# Side-chain replacements in a minibinder against Pcc1

The target, transcription factor Pcc1 from Ascodesmis nigricans: MSAFPHALTVNIPLPSPRLASILSESLAVDEELSPHVHRTFETDDSTLVVRYSATTARMLRVSTNGVFESIKTLLETFQELDVDVLEKDHDA

The starting design, an 89-residue minibinder: EEEEEEEEEEEEERRRELVMLLRMILRAKRGILSMPNMTPEEMEQFMRQFEARLAEEFEKAPSPFVRRVVRVVLRLVRRLFRRVLRRAQ

The site was a largely helical face of Pcc1, where Ile22, Leu74, Phe78 and Leu81 offered nonpolar surface and Glu25, Glu69 and Glu80 offered negative charge. The binder met it with its first and third helices. All structures and effects on binding described here were computed, and none was measured. Each variant was built on the best design so far and compared with it, and all replacements were made in the binder.

## Arg15 to Leu, Arg23 to Tyr, Arg68 to Val and Leu76 to Glu

Arg15 hydrogen-bonded to target Ser21 and formed a salt bridge with target Glu25. Arg23 lay against target Ser26 and Val29, Arg68 against target Asp84, and Leu76 against target Thr77 and Glu80. Predicted binding was greatly reduced, and no reliable complex emerged. Removing arginines and adding a carboxylate probably suited this acidic surface poorly.

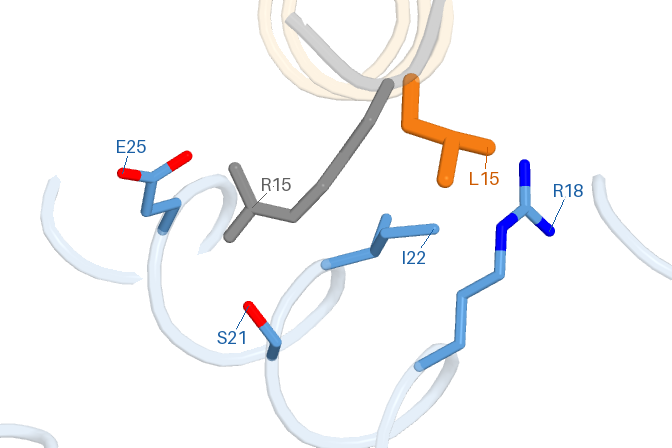
Arg15 to Leu, overlaid on the earlier pose near target Ser21, Ile22 and Glu25, with the old side chain gray, the new one orange and target residues blue. In every panel, a dashed line is a polar contact in that particular model; some don't hold up in repeat predictions, and the text doesn't count them.

## Val19 to Ser and Leu76 to Ser

Val19 rested on target Glu25, and Leu76 on target Thr77 and Glu80. The variant ranked far worse and could not be placed with confidence. Small, polar serines may have covered too little surface and weakened the helices.

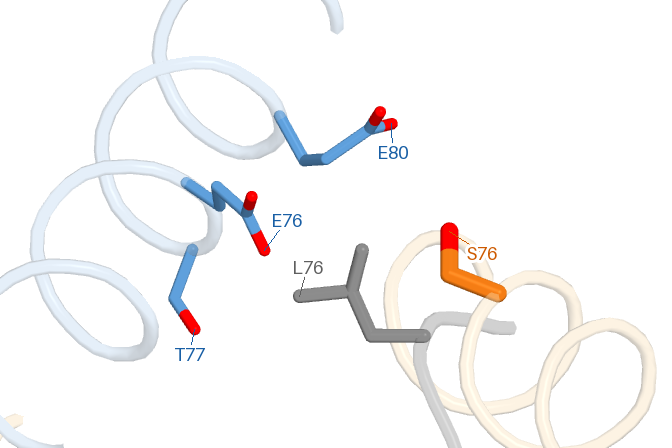
Leu76 to Ser, overlaid on the earlier pose near target Glu76, Thr77 and Glu80.

## Leu22 to Asp, Arg27 to Gln, Val69 to Ile and Leu76 to Ala

Leu22 sat among target Ser26, Leu74, Thr77 and Phe78, while Arg27 only grazed target Val29. Val69 touched target Leu81, and Leu76 touched target Thr77 and Glu80. Predicted binding fell sharply, leaving the pose uncertain. Burying aspartate in a nonpolar patch was a plausible cause, though it was not tested alone.

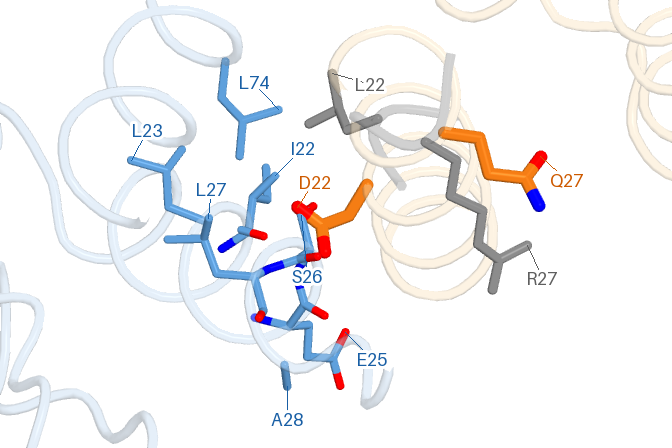
Leu22 to Asp and Arg27 to Gln, overlaid on the earlier pose near target Ile22, Ser26 and Leu74.

## Leu26 to Phe

Leu26 fitted against target Ser70, Thr73 and Leu74. With phenylalanine there, the design ranked far worse and had no dependable pose. The rigid ring was probably too large for the space between the helices.

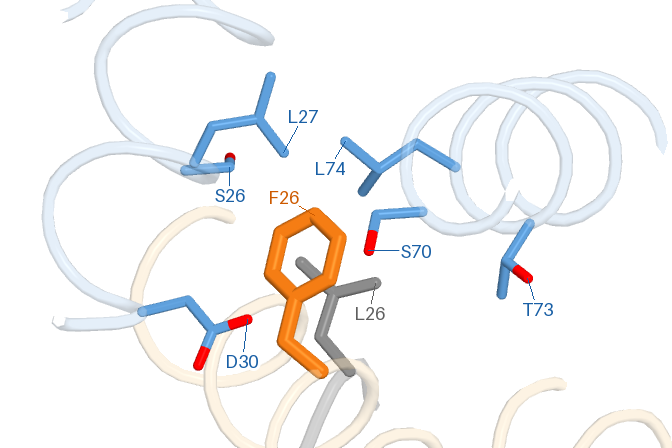
Leu26 to Phe near target Ser26, Leu27, Ser70, Thr73 and Leu74.

## Arg15 to His and Leu26 to Ile

Arg15 engaged target Ser21, Ile22 and Glu25, and Leu26 met target Ser70, Thr73 and Leu74. Predicted binding was essentially unchanged, and the starting design was retained. His15 touched target Ile22 and hydrogen-bonded to target Glu25, while Ile26 contacted target Ser26, Leu27 and Leu74. Each apparently preserved enough of the earlier chemistry.

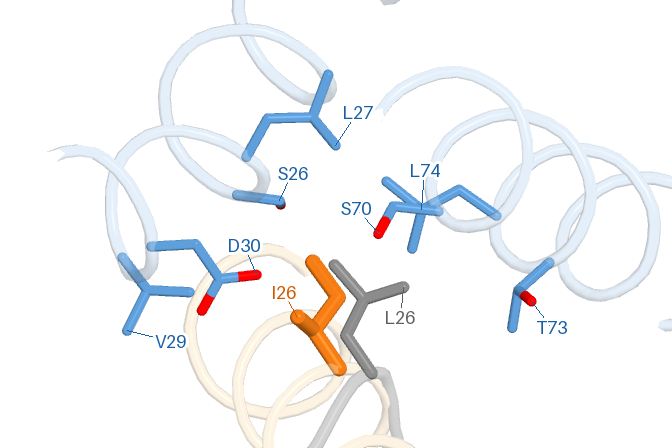
Leu26 to Ile near target Ser26, Leu27, Ser70 and Leu74.

## Leu22 to His and Arg68 to Gln

Leu22 occupied the patch around target Leu74 and Phe78, and Arg68 touched target Asp84. This variant ranked worse, with no trustworthy pose. Either a polar ring in the nonpolar patch or the lost positive charge could have been responsible.

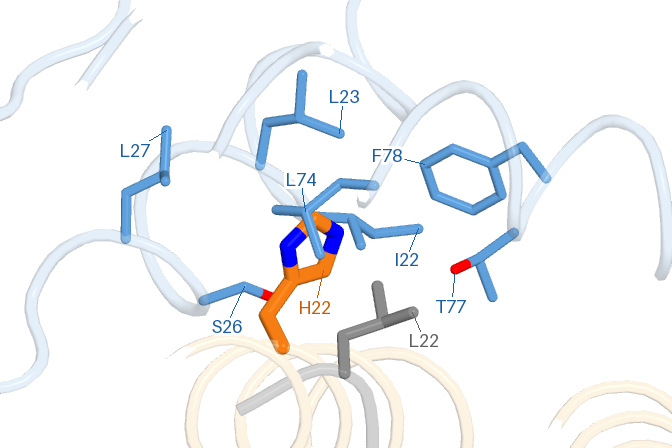
Leu22 to His, overlaid on the earlier pose near target Leu74, Thr77 and Phe78.

## Phe81 to Tyr

Phe81, in the binder's third helix, had no lasting contact with the target. Predicted binding improved, and this variant became the best design so far. Tyr81 also stayed clear of the target, so the contacts did not explain the gain.

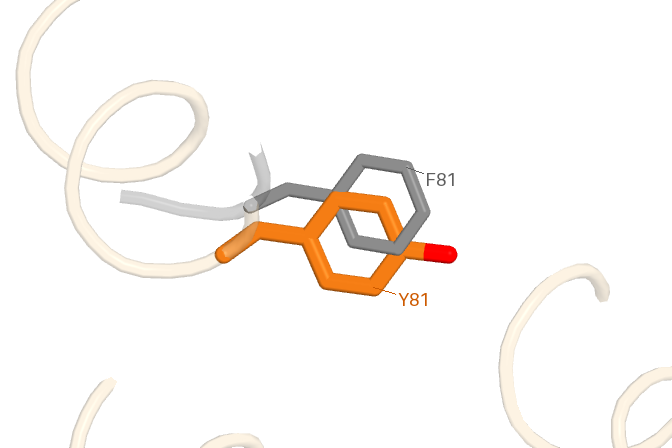
Phe81 to Tyr, with no target residue near enough to draw.

## Glu11 to Asp and Leu26 to Trp

Glu11 formed a salt bridge with target Arg18, and Leu26 now lay against target Ser70 and Leu74. The pair ranked far worse and gave no reliable complex. Tryptophan probably crowded the site as phenylalanine had, although the shorter acid may have contributed.

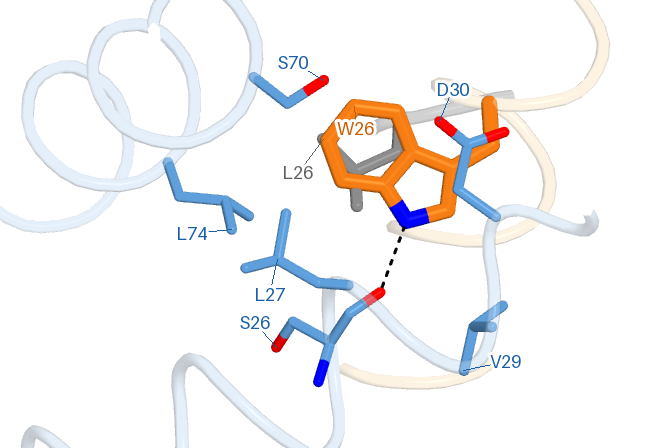
Leu26 to Trp near target Leu27, Val29, Ser70 and Leu74.

## Leu26 to Val

Leu26, in contact with target Ser70 and Leu74, was shortened to valine. Predicted binding was reduced, and the pose became uncertain. In these surroundings, valine may have left space unfilled.

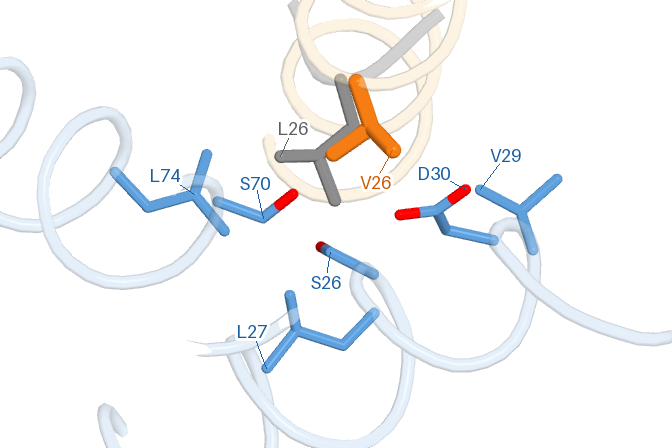
Leu26 to Val near target Leu27, Val29, Ser70 and Leu74.

## Glu11 to Asp and Val19 to Leu

Glu11 paired with target Arg18, and Val19 touched target Glu25. The result ranked far worse, without a credible pose. Aspartate may have fallen short of the arginine, or leucine may have crowded the target helix; the effects could not be separated.

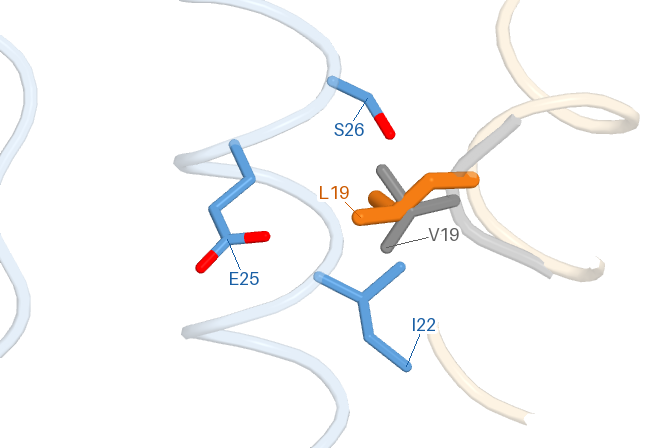
Val19 to Leu near target Ile22, Glu25 and Ser26.

## Leu26 to Val and Lys29 to Val

Leu26 touched target Ser70 and Leu74. Lys29 formed a salt bridge with target Glu69 and hydrogen bonds to its backbone and to target Thr73. Predicted binding was greatly improved, and both replacements were carried forward.

Val26 nestled among target Leu27, Val29, Ser70 and Leu74, while the binder's Val29 lay on target Glu69, Ser70 and Thr73. Binder Ile25, Arg27 and Leu33 gained contacts, although binder Arg79 lost its salt bridge with target Glu80. Since Val26 alone had ranked worse, Lys29 to Val made the difference in this pairing. Two compact side chains probably let the helix settle more snugly, outweighing the lost polar bonds.

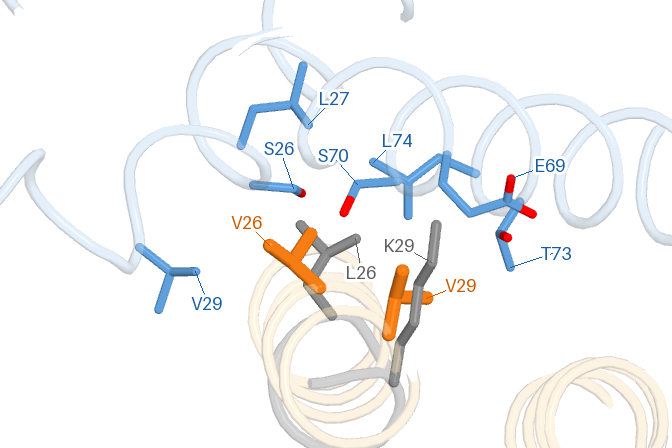
Leu26 to Val and Lys29 to Val near target Leu27, Glu69, Ser70, Thr73 and Leu74.

## Glu11 to Asp, Leu22 to Met, Ile25 to Tyr and Phe65 to Gln

Glu11 was now near the like-charged target Glu87, and Phe65 brushed target Val85. Leu22 and Ile25 shared target Leu74 and Thr77, with Leu22 also reaching target Phe78. The variant ranked far worse, and its placement was unreliable. A bulky tyrosine may have disrupted the close fit, but no replacement was isolated.

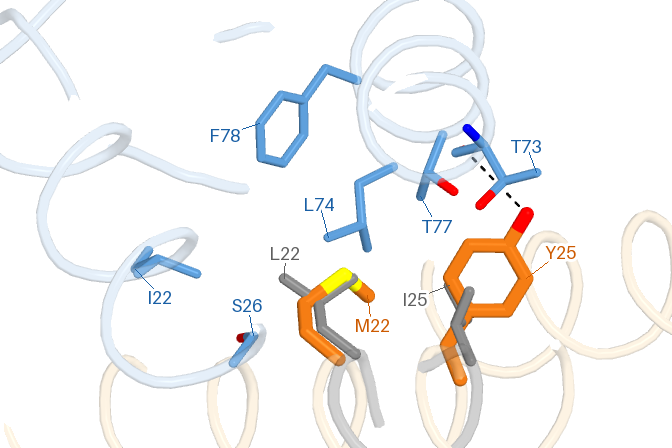
Leu22 to Met and Ile25 to Tyr near target Thr73, Leu74, Thr77 and Phe78.

## Arg15 to Met

Arg15 still engaged target Ser21, Ile22 and Glu25. Methionine reduced predicted binding. It touched only target Arg18, and binder Leu18 lost contact with target Ile22. The position seemed to need a hydrogen-bond donor for target Glu25, which arginine and histidine had both supplied.

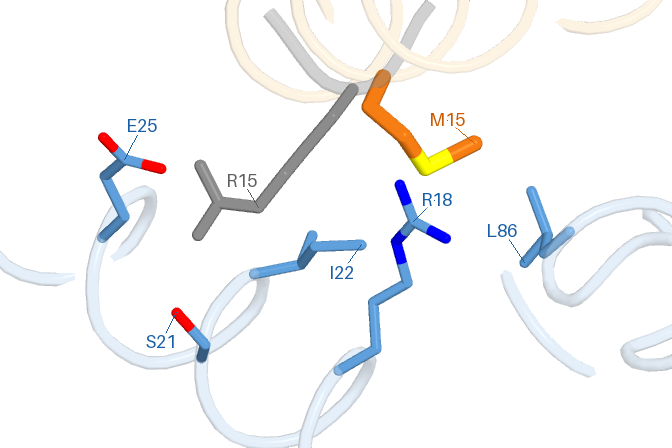
Arg15 to Met near target Arg18, Ser21, Ile22 and Glu25.

## Arg27 to Met

Arg27 leaned on target Val29. The variant ranked about the same and was not kept. Met27 preserved that contact, and binder Val26 gained one with target Asp30, suggesting that charge at position 27 mattered little.

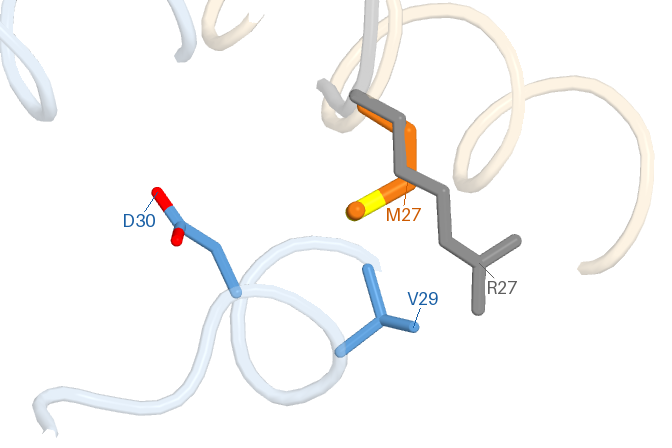
Arg27 to Met near target Val29 and Asp30.

## Glu1 to Ser, Arg23 to Gln, Arg27 to Lys and Leu76 to Val

Glu1 had no persistent target contact. Arg23 hydrogen-bonded to the backbone of target Glu25 and touched target Ser26 and Val29. Arg27 also met target Val29, and Leu76 lay on target Glu76 and Thr77. Predicted binding improved, and all four replacements were carried forward.

Ser1 remained free, Gln23 kept the packing without the hydrogen bond, and Lys27 only skimmed target Val29. Val76 shifted to target Thr73. Binder Val26 reached target Asp30, binder Arg30 reached target Gly66, and binder Arg79 regained its bridge to target Glu80. Shorter side chains may have allowed a closer approach, but none could be credited individually.

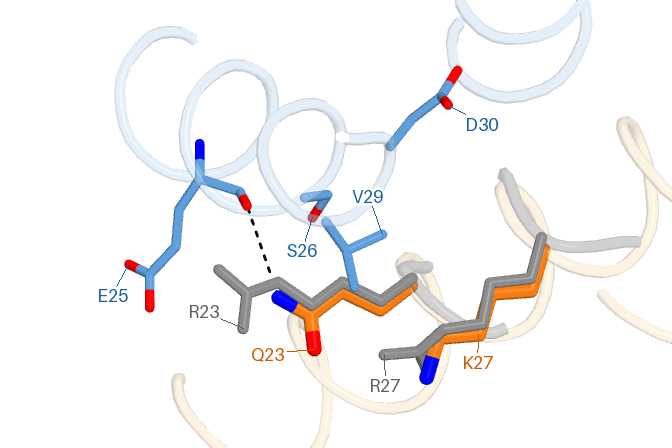
Arg23 to Gln and Arg27 to Lys near target Glu25, Ser26, Val29 and Asp30.

## Glu11 to Thr, Phe65 to Ile, Arg68 to Leu and Arg79 to Phe

Glu11 grazed target Arg18, Phe65 had no steady partner, and Arg68 brushed target Leu81 and Val85. Arg79 formed salt bridges with target Glu76 and Glu80. This combination ranked far worse. Thr11 and Ile65 changed little at the interface and Leu68 settled on target Leu81, but Phe79 made no lasting contact. Binder Arg30 and Leu80 also lost contacts. The missing salt bridges were the likeliest cause.

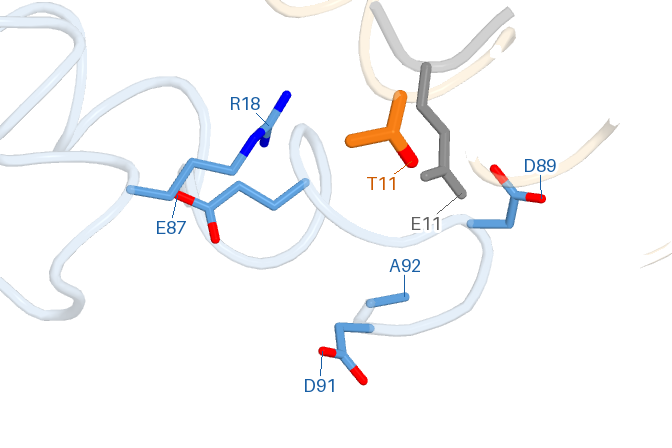
Glu11 to Thr near target Arg18, Glu87 and Asp89.

## Arg14 to Val, Val26 to Leu, Leu33 to Val and Leu80 to Phe

Arg14 lay at the edge of target His90. Val26 sat among target Leu27, Val29, Asp30, Ser70 and Leu74, while Leu33 and Leu80 both touched target Glu69. Predicted binding was greatly reduced. Val14 only brushed target Arg18, and Leu26 gained target Ser26 but lost target Val29 and Asp30. Val33 lost contact, and Phe80 merely grazed target Glu69 and Thr73. Together, the replacements probably loosened this end of the interface.

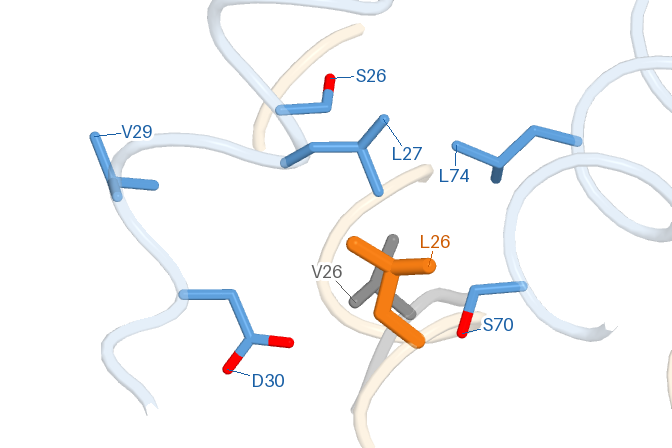
Val26 to Leu near target Ser26, Leu27, Val29, Asp30, Ser70 and Leu74.

## The resulting design

The best design overall combined Glu1 to Ser, Arg23 to Gln, Leu26 to Val, Arg27 to Lys, Lys29 to Val, Leu76 to Val and Phe81 to Tyr. It ranked far better than the start, and its interface was predicted with confidence.

Its sequence: SEEEEEEEEEEEERRRELVMLLQMIVKAVRGILSMPNMTPEEMEQFMRQFEARLAEEFEKAPSPFVRRVVRVVLRVVRRLYRRVLRRAQ

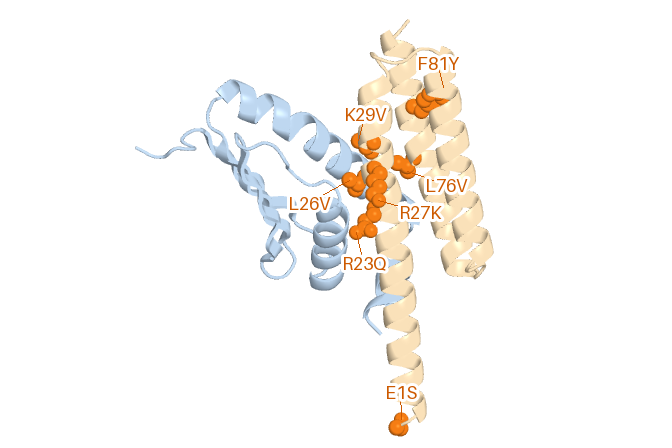
The final complex, with the target pale blue, the binder pale orange and side chains differing from the start as orange spheres.

## What Pcc1 wants from a binder

The predictions favored an aliphatic center on the binder's first helix, with Leu22 against target Leu74 and Phe78 and Ile25 against target Thr73, Leu74 and Thr77. Beside these, valines at binder positions 26 and 29 suited the surface around target Ser70, although the first was favored only in company with the second. Binder Leu18, Val19, Leu33, Val69, Val72, Val76 and Leu80 extended the packing.

Around that center, the predictions favored hydrogen-bond donors and positive charge facing the target's acids. Binder Arg15 paired with target Glu25, and binder Arg30 with target Asp30. Binder Arg75, Arg79 and Arg83 served the patch formed by target Glu69, Glu76 and Glu80. Binder Tyr81 was preferred to phenylalanine despite having no steady target contact.

The clearest things to avoid were an aromatic ring at binder position 26 and the loss of the polar contacts at position 15. Variants with a polar residue at 22, a bulky one at 25, aspartate at 11, phenylalanine at 79, or serine, alanine or glutamate at 76 also ranked worse, but each carried other replacements, so those cautions are less certain.